Fitting a nanobody to a bacterial regulator of nucleoside diphosphate kinase

This site on the regulator of nucleoside diphosphate kinase from Bradyrhizobium mixes greasy side chains with acids, bases and backbone polar groups. A binder has to cover the first without stranding the others away from water. The structures and binding effects described here, however plausible, are computed predictions rather than measurements.

The target: MSNIGVDTTERLPSIVIPRRDHARLERLADDAVKERHPVGSFLMSEIRRAVVFETNQVPDGAVCLNEWVTYRVDGGRQSESKILVCPHDLRNGLVELSVLSPLGAALLGMSVGQRMKFFSIEGGLHSVIVESVLAPAGAPVLFPAKSCRSAGRASTSSPEPDDDGPQAA

The starting nanobody: QVQLVETGGGLVQPGGSLKLSCAASGSILRFYSVGWYRQAPGKQRELVATMSYSGSTNSEDSVKGRFTISRDNAKNTVYLQMNSLKPEDTAVYYCNANLGDVRYGQYWGQGTQVTVSS

Structure prediction before any mutation:
Amino acid sequence: MSNIGVDTTERLPSIVIPRRDHARLERLADDAVKERHPVGSFLMSEIRRAVVFETNQVPDGAVCLNEWVTYRVDGGRQSESKILVCPHDLRNGLVELSVLSPLGAALLGMSVGQRMKFFSIEGGLHSVIVESVLAPAGAPVLFPAKSCRSAGRASTSSPEPDDDGPQAA
Amino acid sequence: QVQLVETGGGLVQPGGSLKLSCAASGSILRFYSVGWYRQAPGKQRELVATMSYSGSTNSEDSVKGRFTISRDNAKNTVYLQMNSLKPEDTAVYYCNANLGDVRYGQYWGQGTQVTVSS
Repeated sequence: MSNIGVDTTERLPSIVIPRRDHARLERLADDAVKERHPVGSFLMSEIRRAVVFETNQVPDGAVCLNEWVTYRVDGGRQSESKILVCPHDLRNGLVELSVLSPLGAALLGMSVGQRMKFFSIEGGLHSVIVESVLAPAGAPVLFPAKSCRSAGRASTSSPEPDDDGPQAA
Repeated sequence: QVQLVETGGGLVQPGGSLKLSCAASGSILRFYSVGWYRQAPGKQRELVATMSYSGSTNSEDSVKGRFTISRDNAKNTVYLQMNSLKPEDTAVYYCNANLGDVRYGQYWGQGTQVTVSS
């Protein structure tokens, strides 16, 4: 069902969410919807359509919480790199991007090479493409233990971090 | 759609003080990181001070110790207390609220002029 190239297409990219992150993301989105947060419904929709993977089976090119993503908006000349985080974990907007933002929600669970459209909160329509999920050259070492790529495959420890208190606050 | 309206700008002598206010429409400011930016004639807009969703603050080095950002989520208002003002602080000051994305998830106010006459 290809439309006339407008803002919404039925061919949304397939997205993935590690099981480790899924419950936290659902709670975040549910709370945001209840409080009428402008991104809440969009984030919830993305979470509901995602394929949930066991954390150790998430594809290498998937955009995950607490990991780098490099992307390009609207075919611009410059890429940007950010670590995708939950809003409570956001400390530095030059480095981190909230998953509860239009761009952050659009990027969640995408894979390298996929495109997604999103509206800014001022109503502008934009398109984003994921270029990389590797840390960019010269990036600070900000790898949190909660990154889905750093999960130990041979280890059965920490099937789910119980409390994000100190490291999340 | 959220609107941000700045007040409190004006003309002040060097060494003086001003308190800027930024009132947000609606009651959703609690989810936003907030900040003040300024733009002097012929210069790019620059960061002055920000406060994250969690309450952590960050300020440009040239205003540290002189400017303090605060907010009152119950009143949907962000403040900038400016002390020991210098002629270099002359600029249009803009309020910003963002959802953790400074490009596509933000609102800007229309700005308020601060002039520090030397």

Numbering runs sequentially along each chain, without an antibody scheme, and every substitution is in the binder. Initially, the binder's third recognition loop, CDR3, makes most of the contacts, while CDR1 and CDR2 lie beside the target's His37 and Pro87, respectively. This design is the current lead until a variant beats it.

The binder bearing leucine 99 to glycine and glutamine 106 to asparagine, both in CDR3, is predicted to underperform the current lead by far. Leu99 rests against the target's His37, Ser101 and Ile121, while Gln106 grazes Ile121. The variant finds no reliable pose. Glycine may loosen the loop, but the two effects cannot be separated.

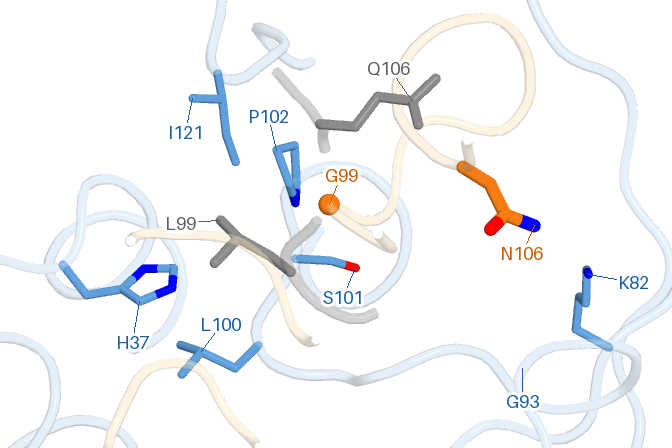
Leucine 99 to glycine and glutamine 106 to asparagine near the target's His37, Ser101 and Ile121, with old side chains gray, new ones orange and target residues blue. Each close-up shows one of several predicted models, with close polar atoms joined by dashes; a bond that most other predictions lack is treated as absent in the text.

Predicted binding under tyrosine 53 to leucine and glycine 105 to arginine is severely impaired. Tyr53 in CDR2 leans on the target's Pro87, and Gly105 in CDR3 just reaches its Ile121. No convincing complex forms. Either the lost ring or the added bulk could be responsible.

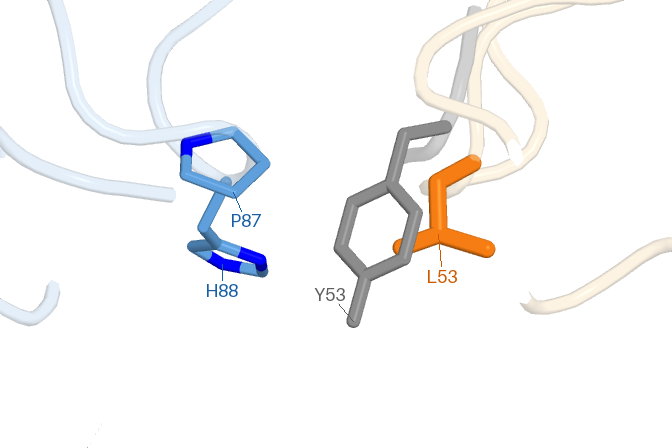
Tyrosine 53 to leucine near the target's Pro87 and His88, overlaid on the earlier pose.

Carrying leucine 99 to arginine alone, the modelled complex appears much less stable than the current lead. Its placement becomes uncertain, suggesting that a long, charged side chain fits poorly where leucine meets the target's His37, Ser101 and Ile121.

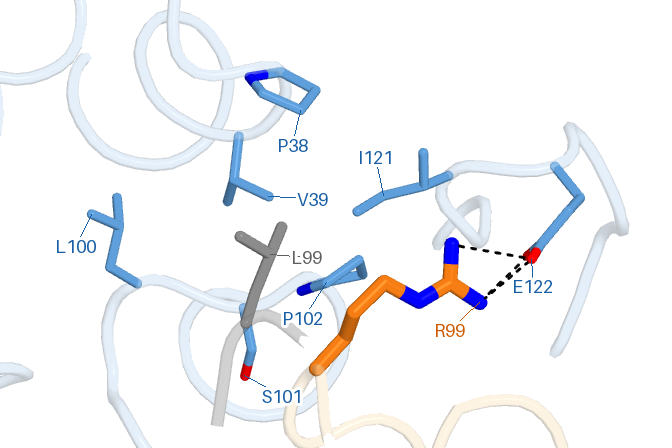
Leucine 99 to arginine near the target's Ser101, Pro102 and Ile121.

The binder bearing serine 33 to isoleucine in CDR1 and serine 54 to aspartate in CDR2 is predicted to outperform the current lead. The contacts do not explain why: Ile33 skims the target's Leu90 as serine did, Asp54 gives up a faint touch on its His88, and the binder's Leu99 loses the target's Ser101. Both substitutions carry forward.

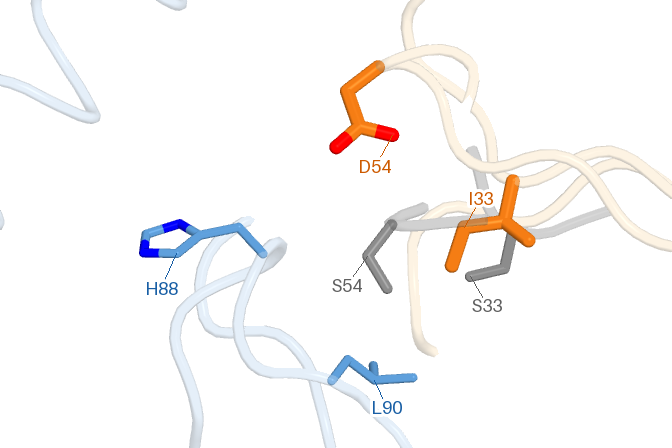
Serine 33 to isoleucine and serine 54 to aspartate near the target's Leu90 and His88.

Computed binding under leucine 99 to serine is improved, and this becomes the current lead. Leucine's contacts with the target's His37 and Ile121 give way to a hydrogen bond between the backbones of Ser99 and the target's Ser98. The pose shifts, bringing the binder's Ile28 against the target's Glu35 and His37, and its Arg30 into a salt bridge with Glu35. A smaller side chain plausibly lets the loops settle differently.

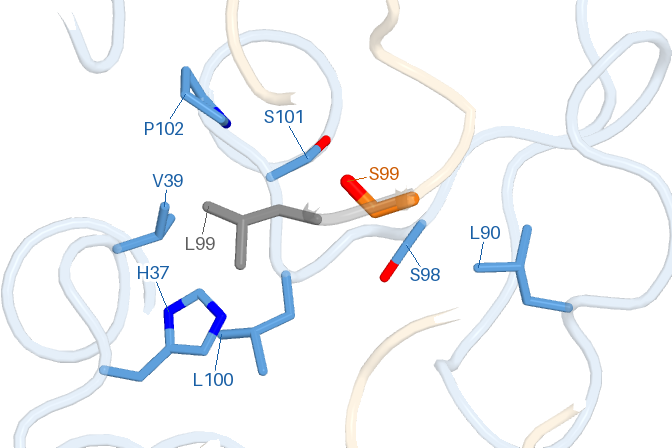
Leucine 99 to serine near the target's His37, Ser98 and Ser101.

Carrying isoleucine 33 to phenylalanine and aspartate 101 to serine, the predicted complex appears far less stable than the current lead. In that lead, Ile33 now nestles against the target's Leu90, Arg91 and Asn92. Asp101 in CDR3 meets the target's Leu97, Ser101 and Leu103, hydrogen bonding to the Leu103 backbone. The variant has no dependable pose, perhaps because phenylalanine is too large or serine too short.

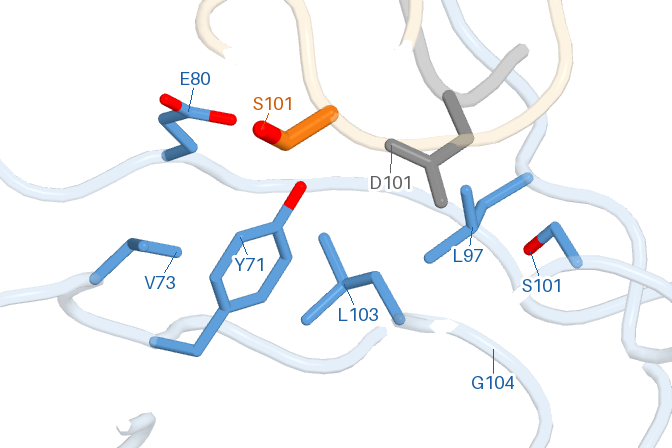
Aspartate 101 to serine near the target's Leu97, Ser101 and Leu103.

The binder bearing serine 99 to threonine and tyrosine 107 to glutamine in CDR3 is predicted to underperform the current lead. Gln107 keeps tyrosine's contact with the target's Ile121. Thr99 trades the backbone hydrogen bond for the contacts leucine originally made. As the pose moves, the binder's Ile28 loses its contact with the target's His37, Tyr32 loses its hydrogen bond there, and Ile33 leaves the target's Asn92. Threonine's extra methyl may be enough to disturb the fit, though it is not tested alone.

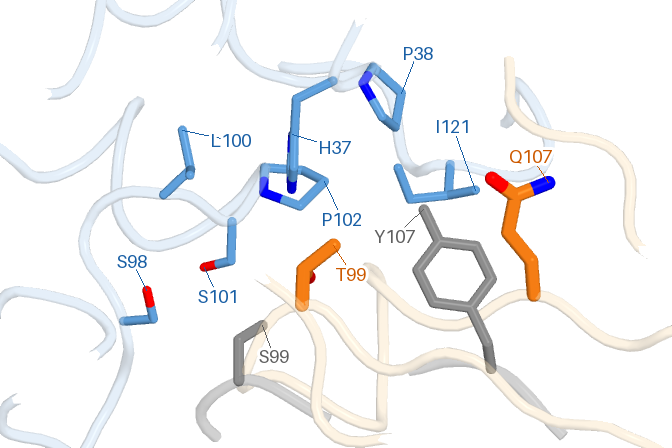
Serine 99 to threonine and tyrosine 107 to glutamine near the target's His37, Ser101 and Ile121.

Modelled binding under arginine 30 to glycine and threonine 50 to valine is badly impaired. Glycine removes CDR1's salt bridge to the target's Glu35, while position 50 in CDR2 has no lasting contact either way. The lost charge pair is the likelier cause, although valine could affect the binder internally.

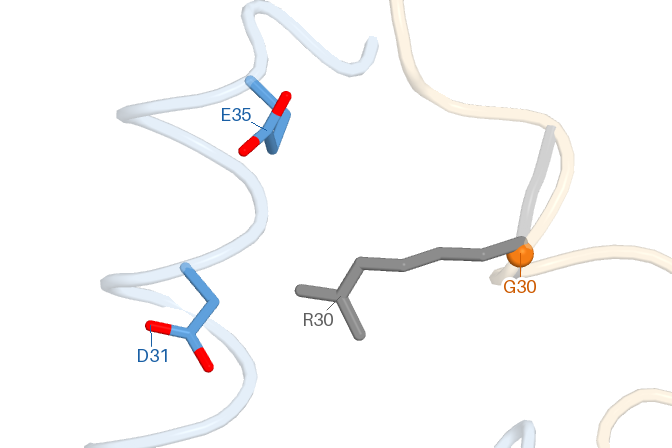
Arginine 30 to glycine near the target's Asp31 and Glu35.

Carrying tyrosine 53 to phenylalanine and asparagine 58 to tyrosine, both in CDR2, the computed complex appears much less stable than the current lead. The binder docks differently. Tyr53 lies on the target's Pro87 and His88, whereas Phe53 meets its His37, Pro87 and Leu100. Position 58, previously free, reaches the target's Arg91. New contacts need not add up to a better interface.

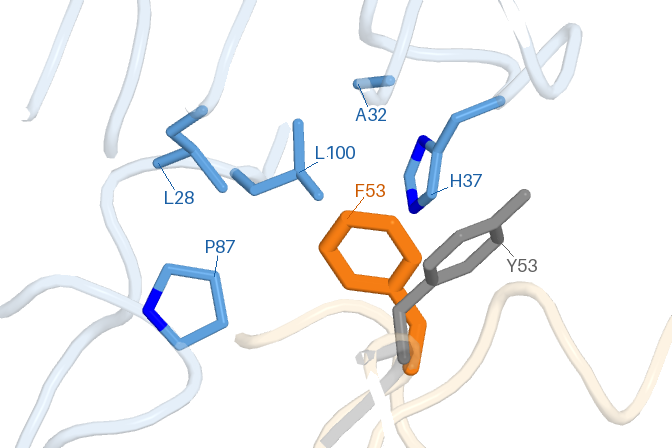
Tyrosine 53 to phenylalanine near the target's His37, Pro87 and Leu100, with the old binder overlaid on the new pose.

The binder bearing isoleucine 28 to leucine and asparagine 58 to tyrosine is predicted to fall far behind the current lead. Leu28 loses isoleucine's hold on the target's Glu35 and His37, and Tyr58 again meets its Arg91 in a different pose. That repetition suggests tyrosine draws the binder into a poorer orientation, without clearing either accompanying substitution.

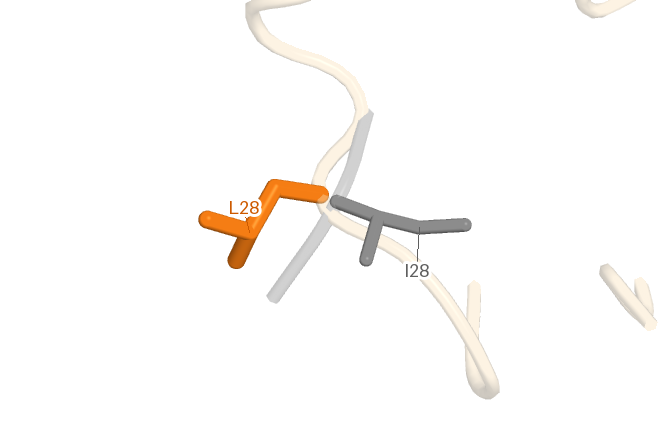
Isoleucine 28 to leucine, with the old binder overlaid on the new pose and no target residue close enough to draw.

Predicted binding under aspartate 101 to serine and glycine 105 to arginine is sharply impaired, with no trustworthy pose. Serine may miss aspartate's hydrogen bond to the target's Leu103 backbone, and arginine may crowd the spot where glycine brushes its Pro102 and Ile121. Each has appeared in another poor variant, but neither alone.

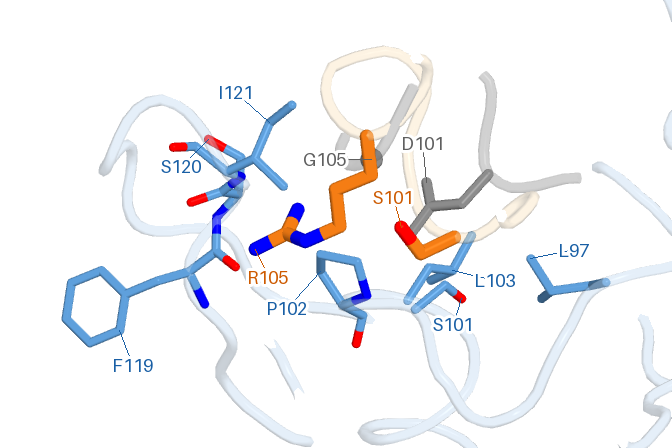
Aspartate 101 to serine and glycine 105 to arginine near the target's Ser101, Leu103 and Ile121, overlaid on the earlier pose.

Carrying phenylalanine 31 to tryptophan and aspartate 54 to tryptophan, the modelled complex appears far less stable than the current lead. In CDR1, Phe31 sits among the target's Glu35, His37, Pro87 and Leu100. The larger ring keeps the first two but swaps the others for Arg36 and Pro38. Trp54 forfeits the salt bridge that Asp54 makes with the target's Arg91 in the lead, and merely grazes its Leu28 and Pro87. The binder shifts, also losing contacts through its Ile28, Tyr32 and Ile33. Bulk and lost charge may both contribute.

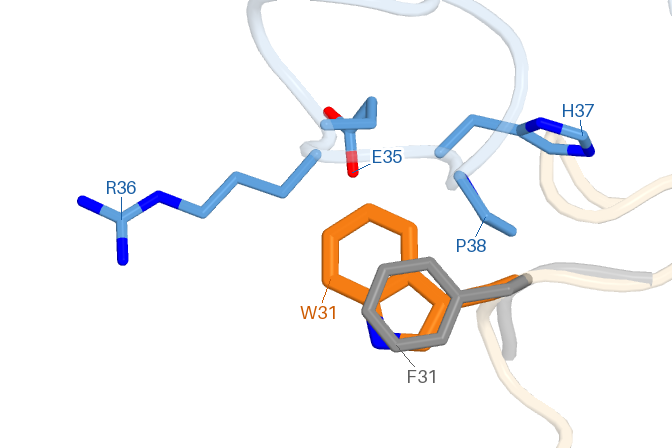
Phenylalanine 31 to tryptophan near the target's Glu35, Arg36, His37 and Pro38, with the old binder overlaid on the new pose.

The binder bearing threonine 50 to aspartate and glutamine 106 to asparagine is predicted to outperform the current lead, and replaces it. Position 50 still has no stable contact, and 106 still only skims the target's Ile121. The binder's Asp101 gains a hydrogen bond to the target's Ser101, while its Ile28 loses the target's Glu35, so any benefit looks indirect. Asn106 being tolerated here points toward Gly99 as the earlier problem, albeit in a different background.

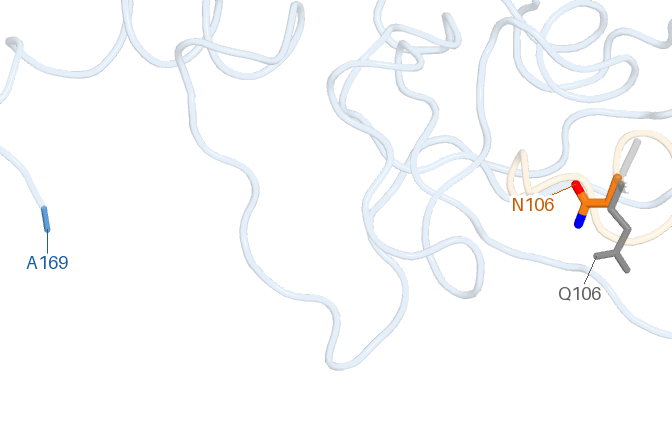
Glutamine 106 to asparagine, with the target's Ala169 nearby.

Computed binding under serine 99 to arginine and glycine 100 to lysine is greatly impaired. These CDR3 residues use their backbones to hydrogen bond with the target's Ser98 and Lys82, respectively, and the variant finds no credible pose. Arg99 has already fared poorly alone, and Lys100 may also repel the target's Lys82.

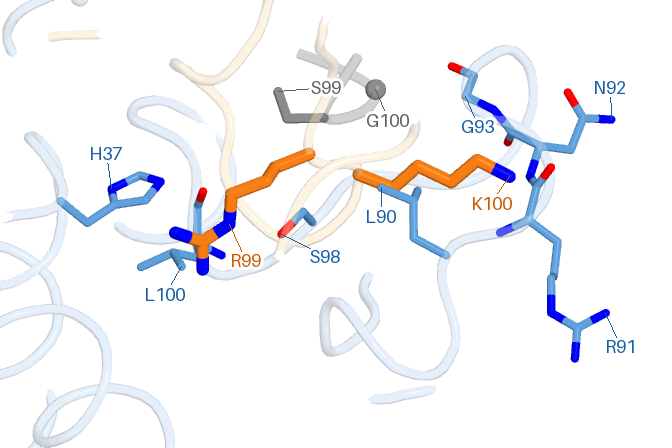
Serine 99 to arginine and glycine 100 to lysine near the target's Leu90, Arg91 and Ser98, overlaid on the earlier pose.

Carrying tyrosine 104 to proline, the predicted complex appears much less stable than the current lead and has no well-defined pose. This CDR3 tyrosine lies against the target's Val73, Leu103, Phe118, Ser120 and His126, and shares a backbone hydrogen bond with its Ile121. Proline lacks both the aromatic ring and a backbone NH, so it probably undermines both kinds of interaction.

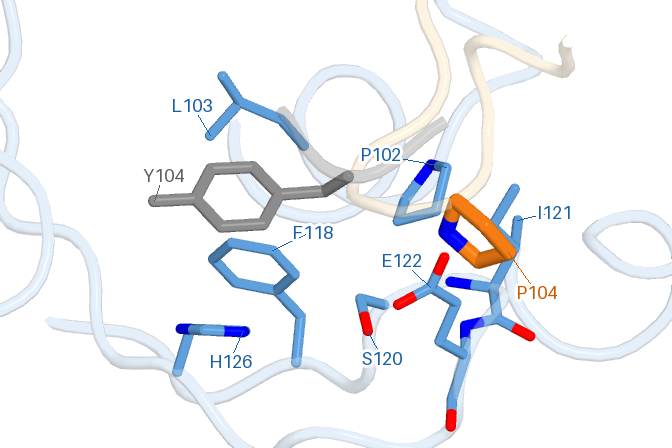
Tyrosine 104 to proline near the target's Leu103, Phe118, Ile121 and His126, overlaid on the earlier pose.

The best design overall carries Ile33, Asp50, Asp54, Ser99 and Asn106. It has a confidently modelled interface and is predicted to bind far better than the start.

Its sequence: QVQLVETGGGLVQPGGSLKLSCAASGSILRFYIVGWYRQAPGKQRELVADMSYDGSTNSEDSVKGRFTISRDNAKNTVYLQMNSLKPEDTAVYYCNANSGDVRYGNYWGQGTQVTVSS

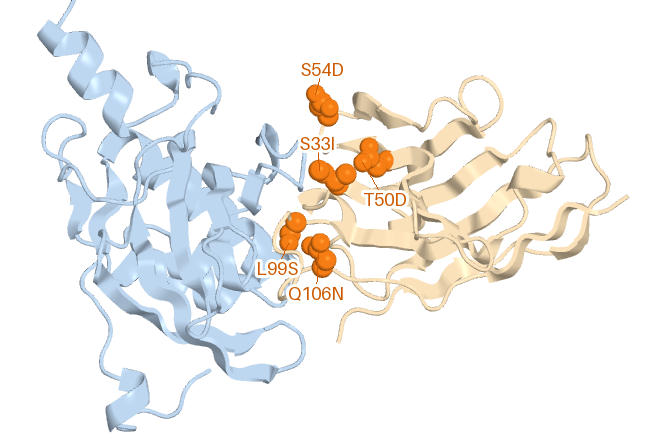
The final complex, with the target pale blue, the binder pale orange and side chains that differ from the start as orange spheres.

For this target, the predictions favor two aromatic anchors: the binder's Tyr104 on the patch around the target's Phe118, and its Phe31 among the target's His37, Pro87 and Leu100. Support comes from the binder's Ile28 and Tyr32 on the target's His37, Ile33 on Leu90, and Tyr53 on His88. The preferred model also matches charges, pairing the binder's Arg30, Asp54 and Arg103 with the target's Glu35, Arg91 and Glu80, respectively.

In CDR3, the predictions favor serine at 99 and glycine at 100, with their backbones bonded to the target, and aspartate at 101 to hydrogen bond with the target's Ser101 and Leu103. They argue most directly against arginine at the binder's position 99 and proline at 104. On the weaker evidence of paired substitutions, they also discourage glycine or threonine at 99, larger rings at 31 and 33, tyrosine at 58, arginine at 105, and removing the charges at 30, 54 and 101.